User: The target is CTP synthetase from Haloferacales.

Target sequence: MRAIVAGPDPEAIGEALEALGVAVERVDSPVFADALGEAGIEDADLFVLTDLAEGISVTLAKEANPDVRAVCYGDGELPESIAGTVDLVVDPSLLDAATVAEELVEELA

Starting nanobody: QLQLVESGGGLVQAGGSMRLSCAASRNVYFNLMGWHRQAPGKQRELVAKIEDDIIYYADSVKGRFTISRDNTKNTVYLQMNSLKVEDTAVYYCAAKLLGFTREYWGQGTQVTVSS

Predicted starting complex, target first:
């Protein structure tokens, strides 16, 4: 299982995924198509966006890999035009990173 | 690992009261928490649940049992009053995380009502 974690990760969801045996590539803001390609988006099972201001990156990820599971794990709101492309939006104040990582791995297994 | 842990079961005389508690091992938000029970030789049945602030009770317990949850929403209670022998069962806590379909279940706690 391969995941890309894009944006700052103060809740450590990347580490939580790694603890479950997920291969994690990290992409810093700003999240552009070139960086996603270098991180291996075309072969990723999971794309986790932590900076919802970078919401267009979900569209870029889905264009490169229509089968990728796209999850927003962060505070804030997504524009409505982007929210429809995201598979899951999770509020970190409601579910911690360890719990979310466990549920995502269970879903994709 | 996220777990649900029941407590408060045991032996009680008919007409008595008992309170069950169920707590999550992590501080997480469940959009659904509830109680089921299984008497010997019977199928497991829903007793009470809270889903998005809507409360449901099975007809067999209405007016006798009260479900509630704490302000953190990671603990659910079942207050059982006017207990009857037919309330004897293993009681299970169940919950669902917001945004996910997986159901979590506790190991169960025995409630025995003696006449």

Model: The structures and binding effects described here, however plausible, are predictions rather than measurements.

User: Numbering each chain sequentially, what does G99N do in the binder's CDR3?

Model: Predicted affinity increases greatly, making this design the running best. Glycine only grazes target L88, whereas asparagine also reaches V89, V90 and L95. The contacts are light, but the added side chain may fill space beside the target's strand.

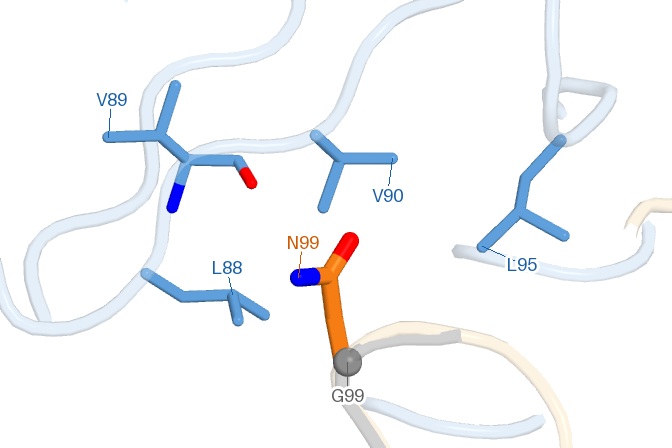
G99N near target L88, V89, V90 and L95, with the old side chain gray, the new one orange and target residues blue. In every panel, a dashed line is a polar contact in that particular model; a bond that most other predictions lack is treated as absent in the text.

User: What about Y29S, N99G and Y104I together?

Model: They are expected to hurt badly. In the running best, binder Y29 lies against target L94, and binder Y104 hydrogen-bonds to target E103. Both rings go, along with the new asparagine, and no reliable binding arrangement emerges to show which loss matters most.

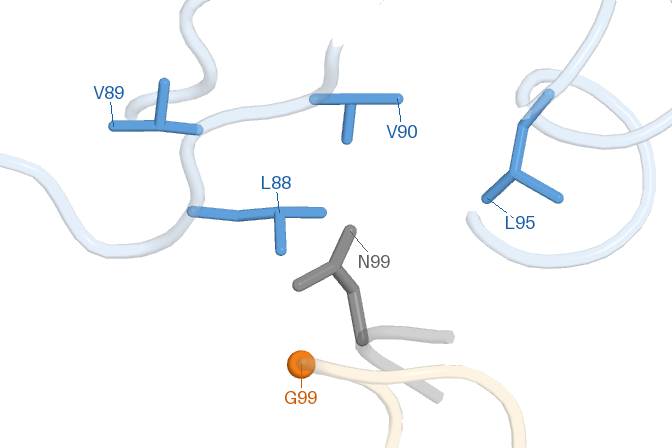
N99G beside target L88, V89, V90 and L95.

User: And V28K, L98G and F100R?

Model: Predicted affinity decreases sharply. Between them, the original side chains cover target L88, L94 and L95. Charged residues and glycine probably suit these leucines poorly, though the design cannot be placed with confidence and no mutation can be singled out.

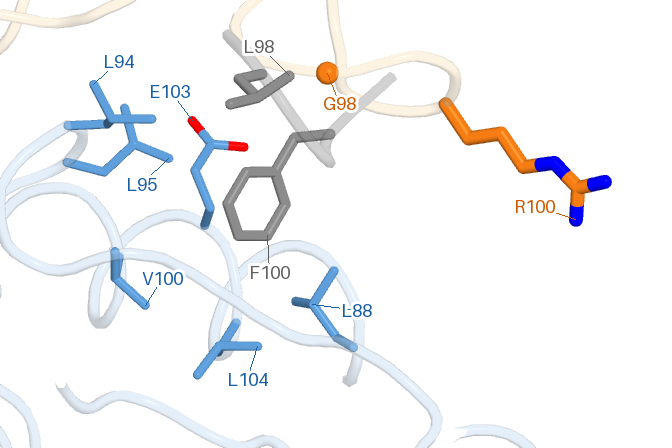
F100R and L98G on the earlier pose, with target L88, L94, L95, V100, E103 and L104.

User: How does Y29D fare in CDR1?

Model: It is expected to hurt greatly, and its binding position is uncertain. Tyrosine rests on target L94 while their backbones share a hydrogen bond. Aspartate has the same backbone groups, so the likely problem is a small, charged side chain beside leucine.

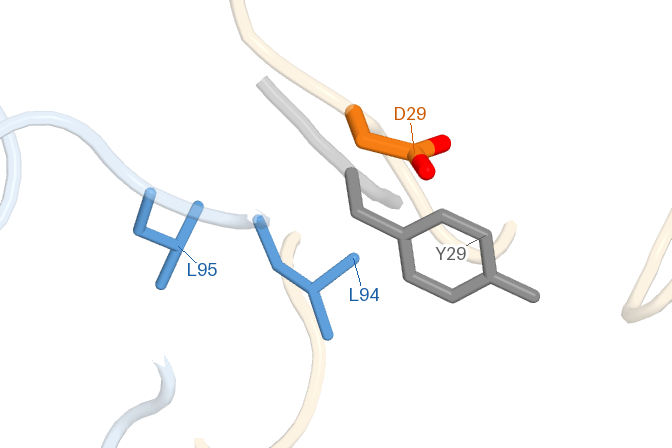
Y29D with target L94 and L95.

User: What happens with Y104P in CDR3?

Model: A large decrease in affinity is predicted, with no dependable pose. Proline cannot reproduce tyrosine's side-chain contact and hydrogen bond with target E103, and it may also distort the loop.

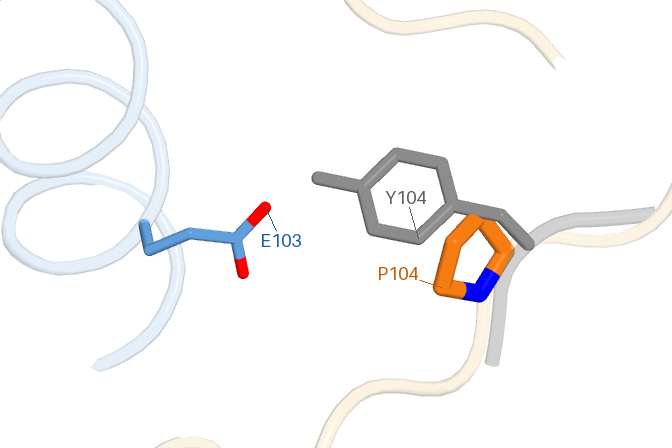
Y104P with target E103.

User: And proline in CDR1, with Y29P?

Model: Predicted affinity falls steeply, and the complex is unresolved. Proline lacks both the ring and the backbone amide hydrogen, so it could disrupt the nonpolar contact and the backbone pairing with target L94.

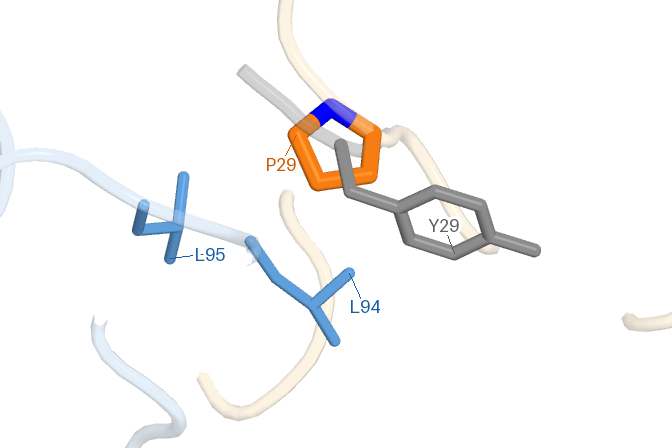
Y29P beside target L94 and L95.

User: What does V28D do in CDR1?

Model: It is expected to help greatly, and joins G99N in the running best. Aspartate keeps valine's contacts with target L95 and T99, while adding hydrogen bonds to target T99 and the backbone of target D96. A short carboxylate seems well suited to accepting these bonds where the target's loop enters a helix.

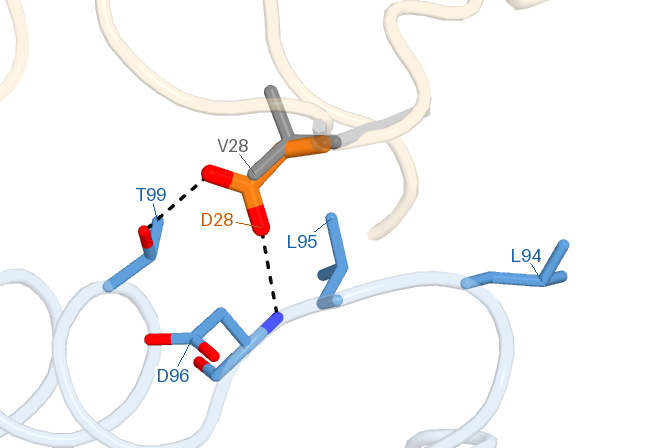
V28D among target L94, L95, D96 and T99.

User: How about R26Y in the same loop?

Model: Predicted affinity decreases markedly. Arginine touches target A98, hydrogen-bonds to T99 and forms a salt bridge with E102, all on one helix. Tyrosine makes no lasting contact, suggesting that arginine's charge and flexible reach matter here.

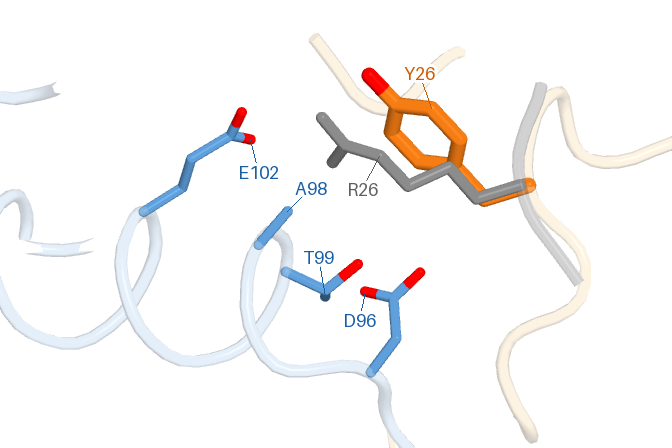
R26Y with target D96, A98, T99 and E102.

User: What is the effect of L97S in CDR3?

Model: It is expected to hurt severely. Leucine sits against target T99 and E103, and even such polar residues offer carbon surfaces to lean on. Serine is probably too small to cover them, although its own contacts cannot be assigned.

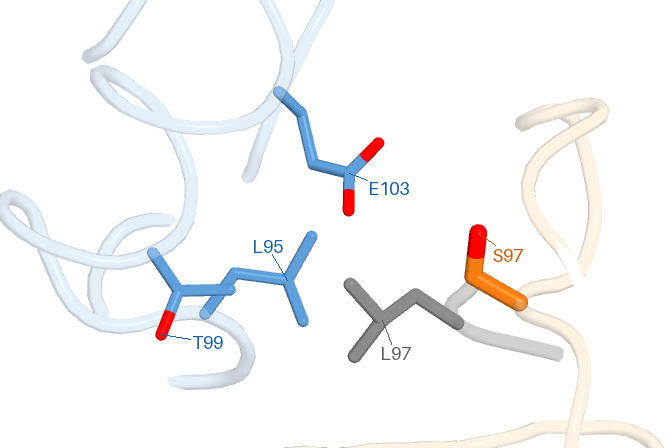
L97S laid onto the earlier pose, with target L95, T99 and E103.

User: What if R26Y, Y29I and L98W are combined?

Model: Computed affinity drops a long way, leaving no trustworthy pose. The design gives up the arginine that pairs with target E102 and reshapes both residues resting on target L94. R26Y is already costly alone, so this says little about the other mutations.

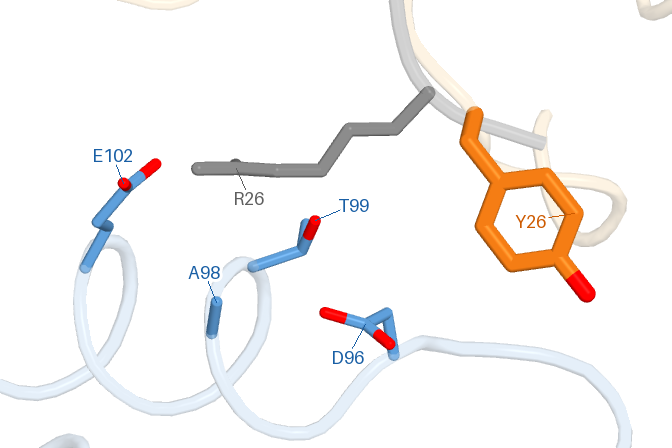
R26Y on the earlier pose, near target D96, A98, T99 and E102.

User: And D53G in CDR2, with L98V and T101E in CDR3?

Model: Predicted affinity increases, and all three enter the running best. Binder V98 contacts target L94 and L95, where leucine rested only on L94, and binder L97 regains a contact with target L95 that it lost with G99N. Binder positions 53 and 101 have no stable target contact before or after. A snugger CDR3 is plausible, but no single mutation can take the credit.

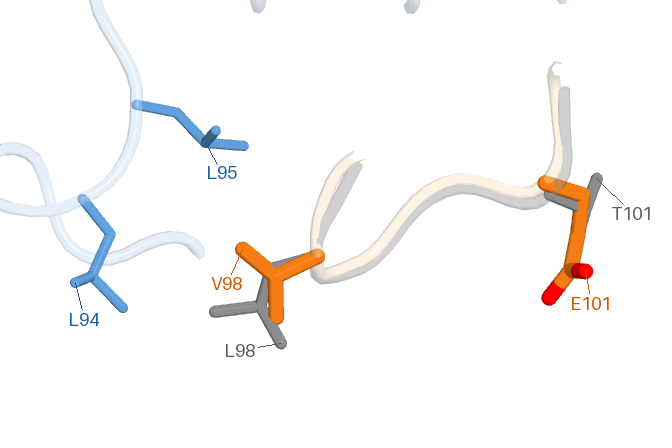
L98V and T101E with target L94 and L95.

User: How do R26Y, L97F and Y104F fare?

Model: Together they are expected to hurt greatly. They remove the charge facing target E102, enlarge the leucine fitted against target L95, T99 and E103, and delete the hydroxyl that probably bonds to E103. Any of these could contribute, and the new arrangement is uncertain.

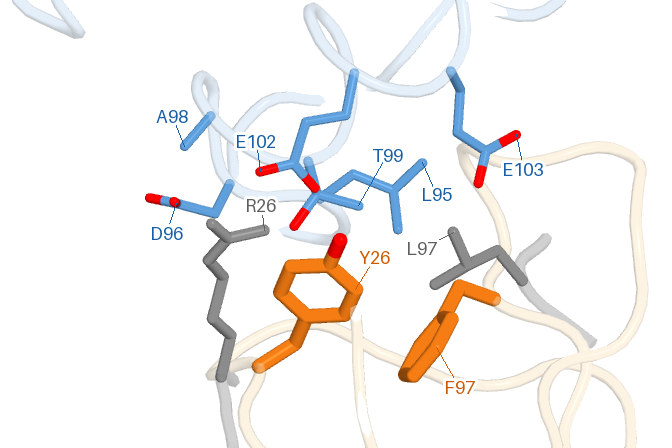
R26Y and L97F on the earlier pose, with target L95, D96, A98, T99, E102 and E103.

User: What does N99G do alone at this point?

Model: Predicted affinity decreases strongly. Glycine again brushes only target L88, losing V89, V90 and L95. Such light contacts hardly explain so large an effect, so glycine may also leave CDR3 too flexible.

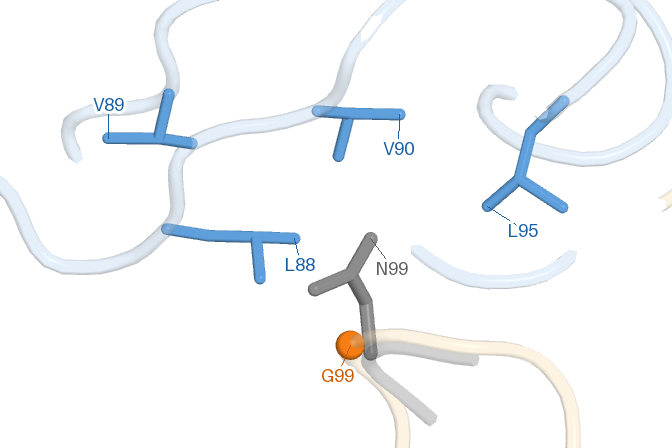
N99G near target L88, V89, V90 and L95.

User: What about R26K?

Model: It is expected to hurt, though less dramatically. Lysine keeps the salt bridge with target E102 but loses the hydrogen bond to target T99 and the contacts with D96 and A98. Binder D28 also ends up near the like-charged target D96. Positive charge alone apparently cannot replace arginine's broad, hydrogen-bonding tip.

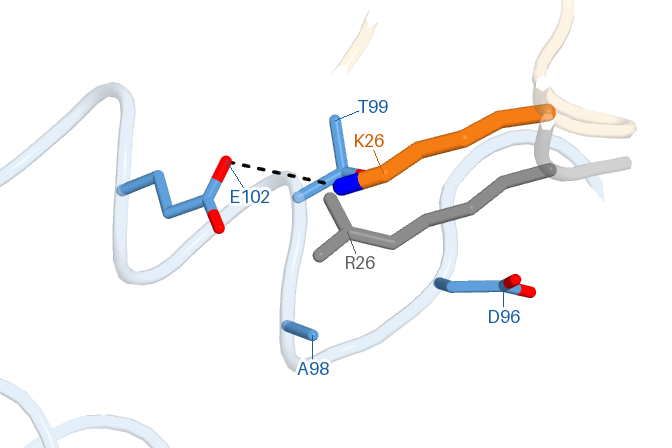
R26K with target D96, A98, T99 and E102.

User: And D28P, L97Q and R102V?

Model: Modelled affinity decreases steeply, and the binder has no clear placement. Proline removes the carboxylate near target D96 and T99, glutamine puts a polar group by target L95, and valine cannot keep arginine's salt bridge with target E103. Their separate costs are unknown.

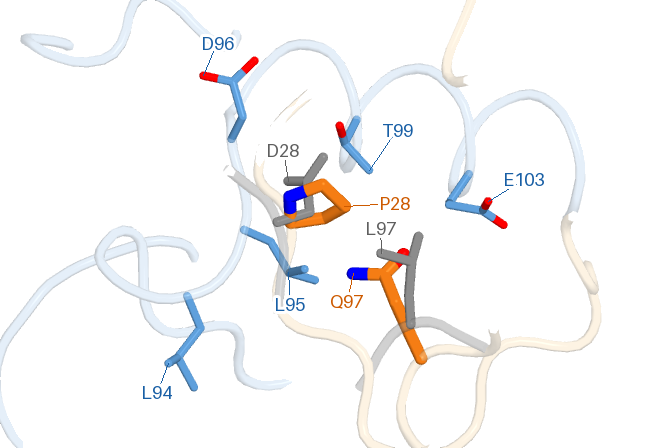
D28P and L97Q on the earlier pose, with target L94, L95, D96, T99 and E103.

User: How does L97A compare with the running best?

Model: Predicted affinity is far lower, again without a convincing pose. Alanine is nonpolar but probably too short to span target L95, T99 and E103 as leucine does. Taken with L97S, this suggests that size matters here.

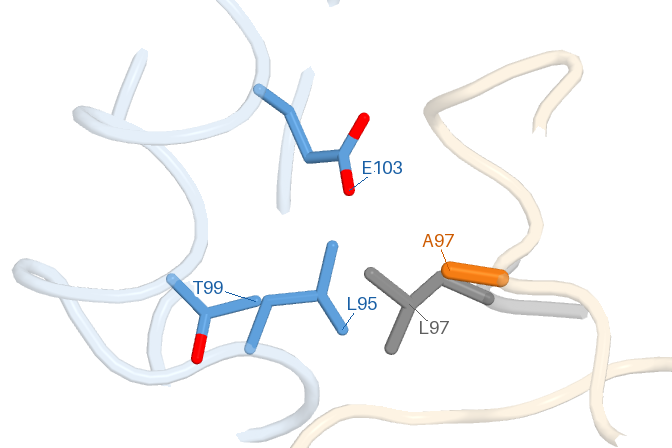
L97A laid onto the earlier pose, beside target L95, T99 and E103.

User: What happens with D28V, V98L and N99G?

Model: These reversions are expected to hurt substantially. Binder position 28 loses its hydrogen bonds, 98 only skims target L94 and L95, and 99 reaches only target L88. Binder R26 also loses contact with target A98, and binder L97 with target T99, suggesting a wider loosening.

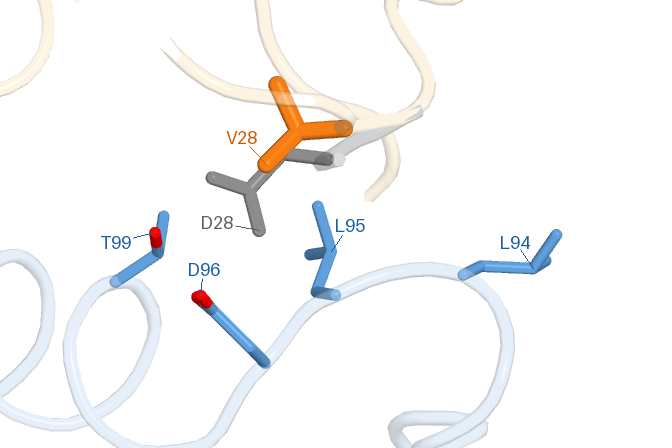
D28V with target L94, L95, D96 and T99.

User: What about D28T, Y29F and R102N?

Model: Predicted affinity decreases greatly. Phenylalanine preserves the backbone bond and close contact with target L94. Threonine, however, loses aspartate's hydrogen bonds, and asparagine gives up the salt bridge with target E103 and the contact with E106. Those losses are the likelier causes, though neither is isolated.

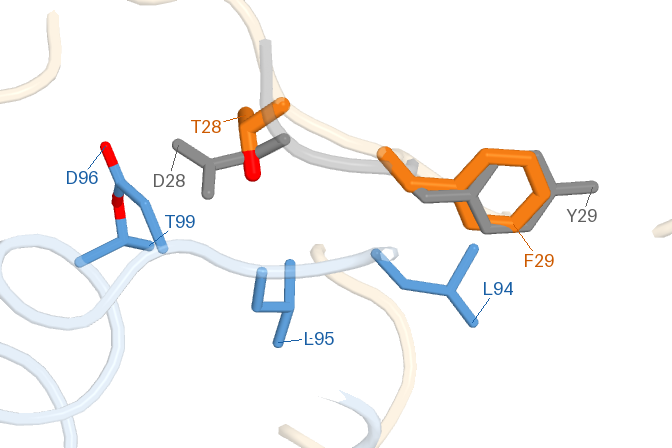
D28T and Y29F with target L94, L95, D96 and T99.

User: And N27Y, L97Q and N99L?

Model: This combination is expected to hurt badly. Both binder asparagines touch the target only lightly, whereas binder L97 is seated against target L95, T99 and E103. Losing that leucine may be enough, but without a reliable pose the other mutations cannot be cleared.

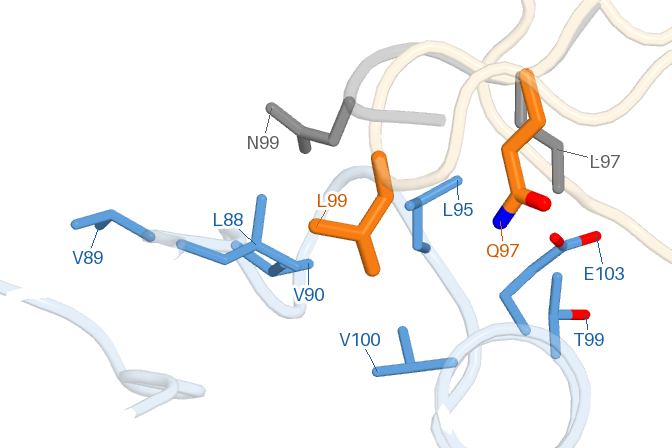
N99L and L97Q on the earlier pose, with target L88, V89, V90, L95, T99, V100 and E103.

User: Which design is best overall?

Model: It is the one carrying V28D, D53G, L98V, G99N and T101E. Its predicted affinity is far above the starting nanobody's, and its interface is modelled with confidence.

Its sequence is: QLQLVESGGGLVQAGGSMRLSCAASRNDYFNLMGWHRQAPGKQRELVAKIEDGIIYYADSVKGRFTISRDNTKNTVYLQMNSLKVEDTAVYYCAAKLVNFEREYWGQGTQVTVSS

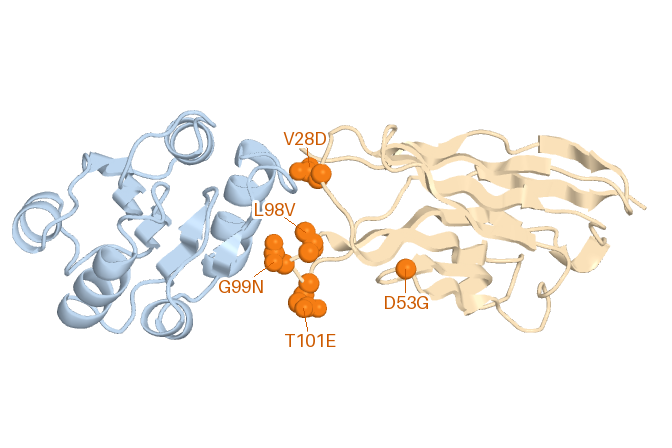
The final complex, with the target pale blue, the binder pale orange and side chains that differ from the start as orange spheres.

User: What does this target want from a binder?

Model: The predictions favor nonpolar cover for target L88, L94 and L95, supplied by binder Y29, L97, V98 and F100. Binder position 97 seems to need leucine's bulk, and position 29 an aromatic ring with a backbone free to pair with target L94. Beside the target's strand, asparagine is preferred to glycine at binder position 99.

Along the target's helix, they favor specific polar partners. Binder D28 hydrogen-bonds to target D96 and T99, binder R26 engages target T99 and E102, and binder R102 and Y104 meet target E103. The evidence for binder V98, F100 and R102 is less direct, since those positions change only in combinations.

In the binder, the predictions argue against shrinking L97, placing proline at 29 or 104, putting aspartate at 29, and replacing R26, even with lysine.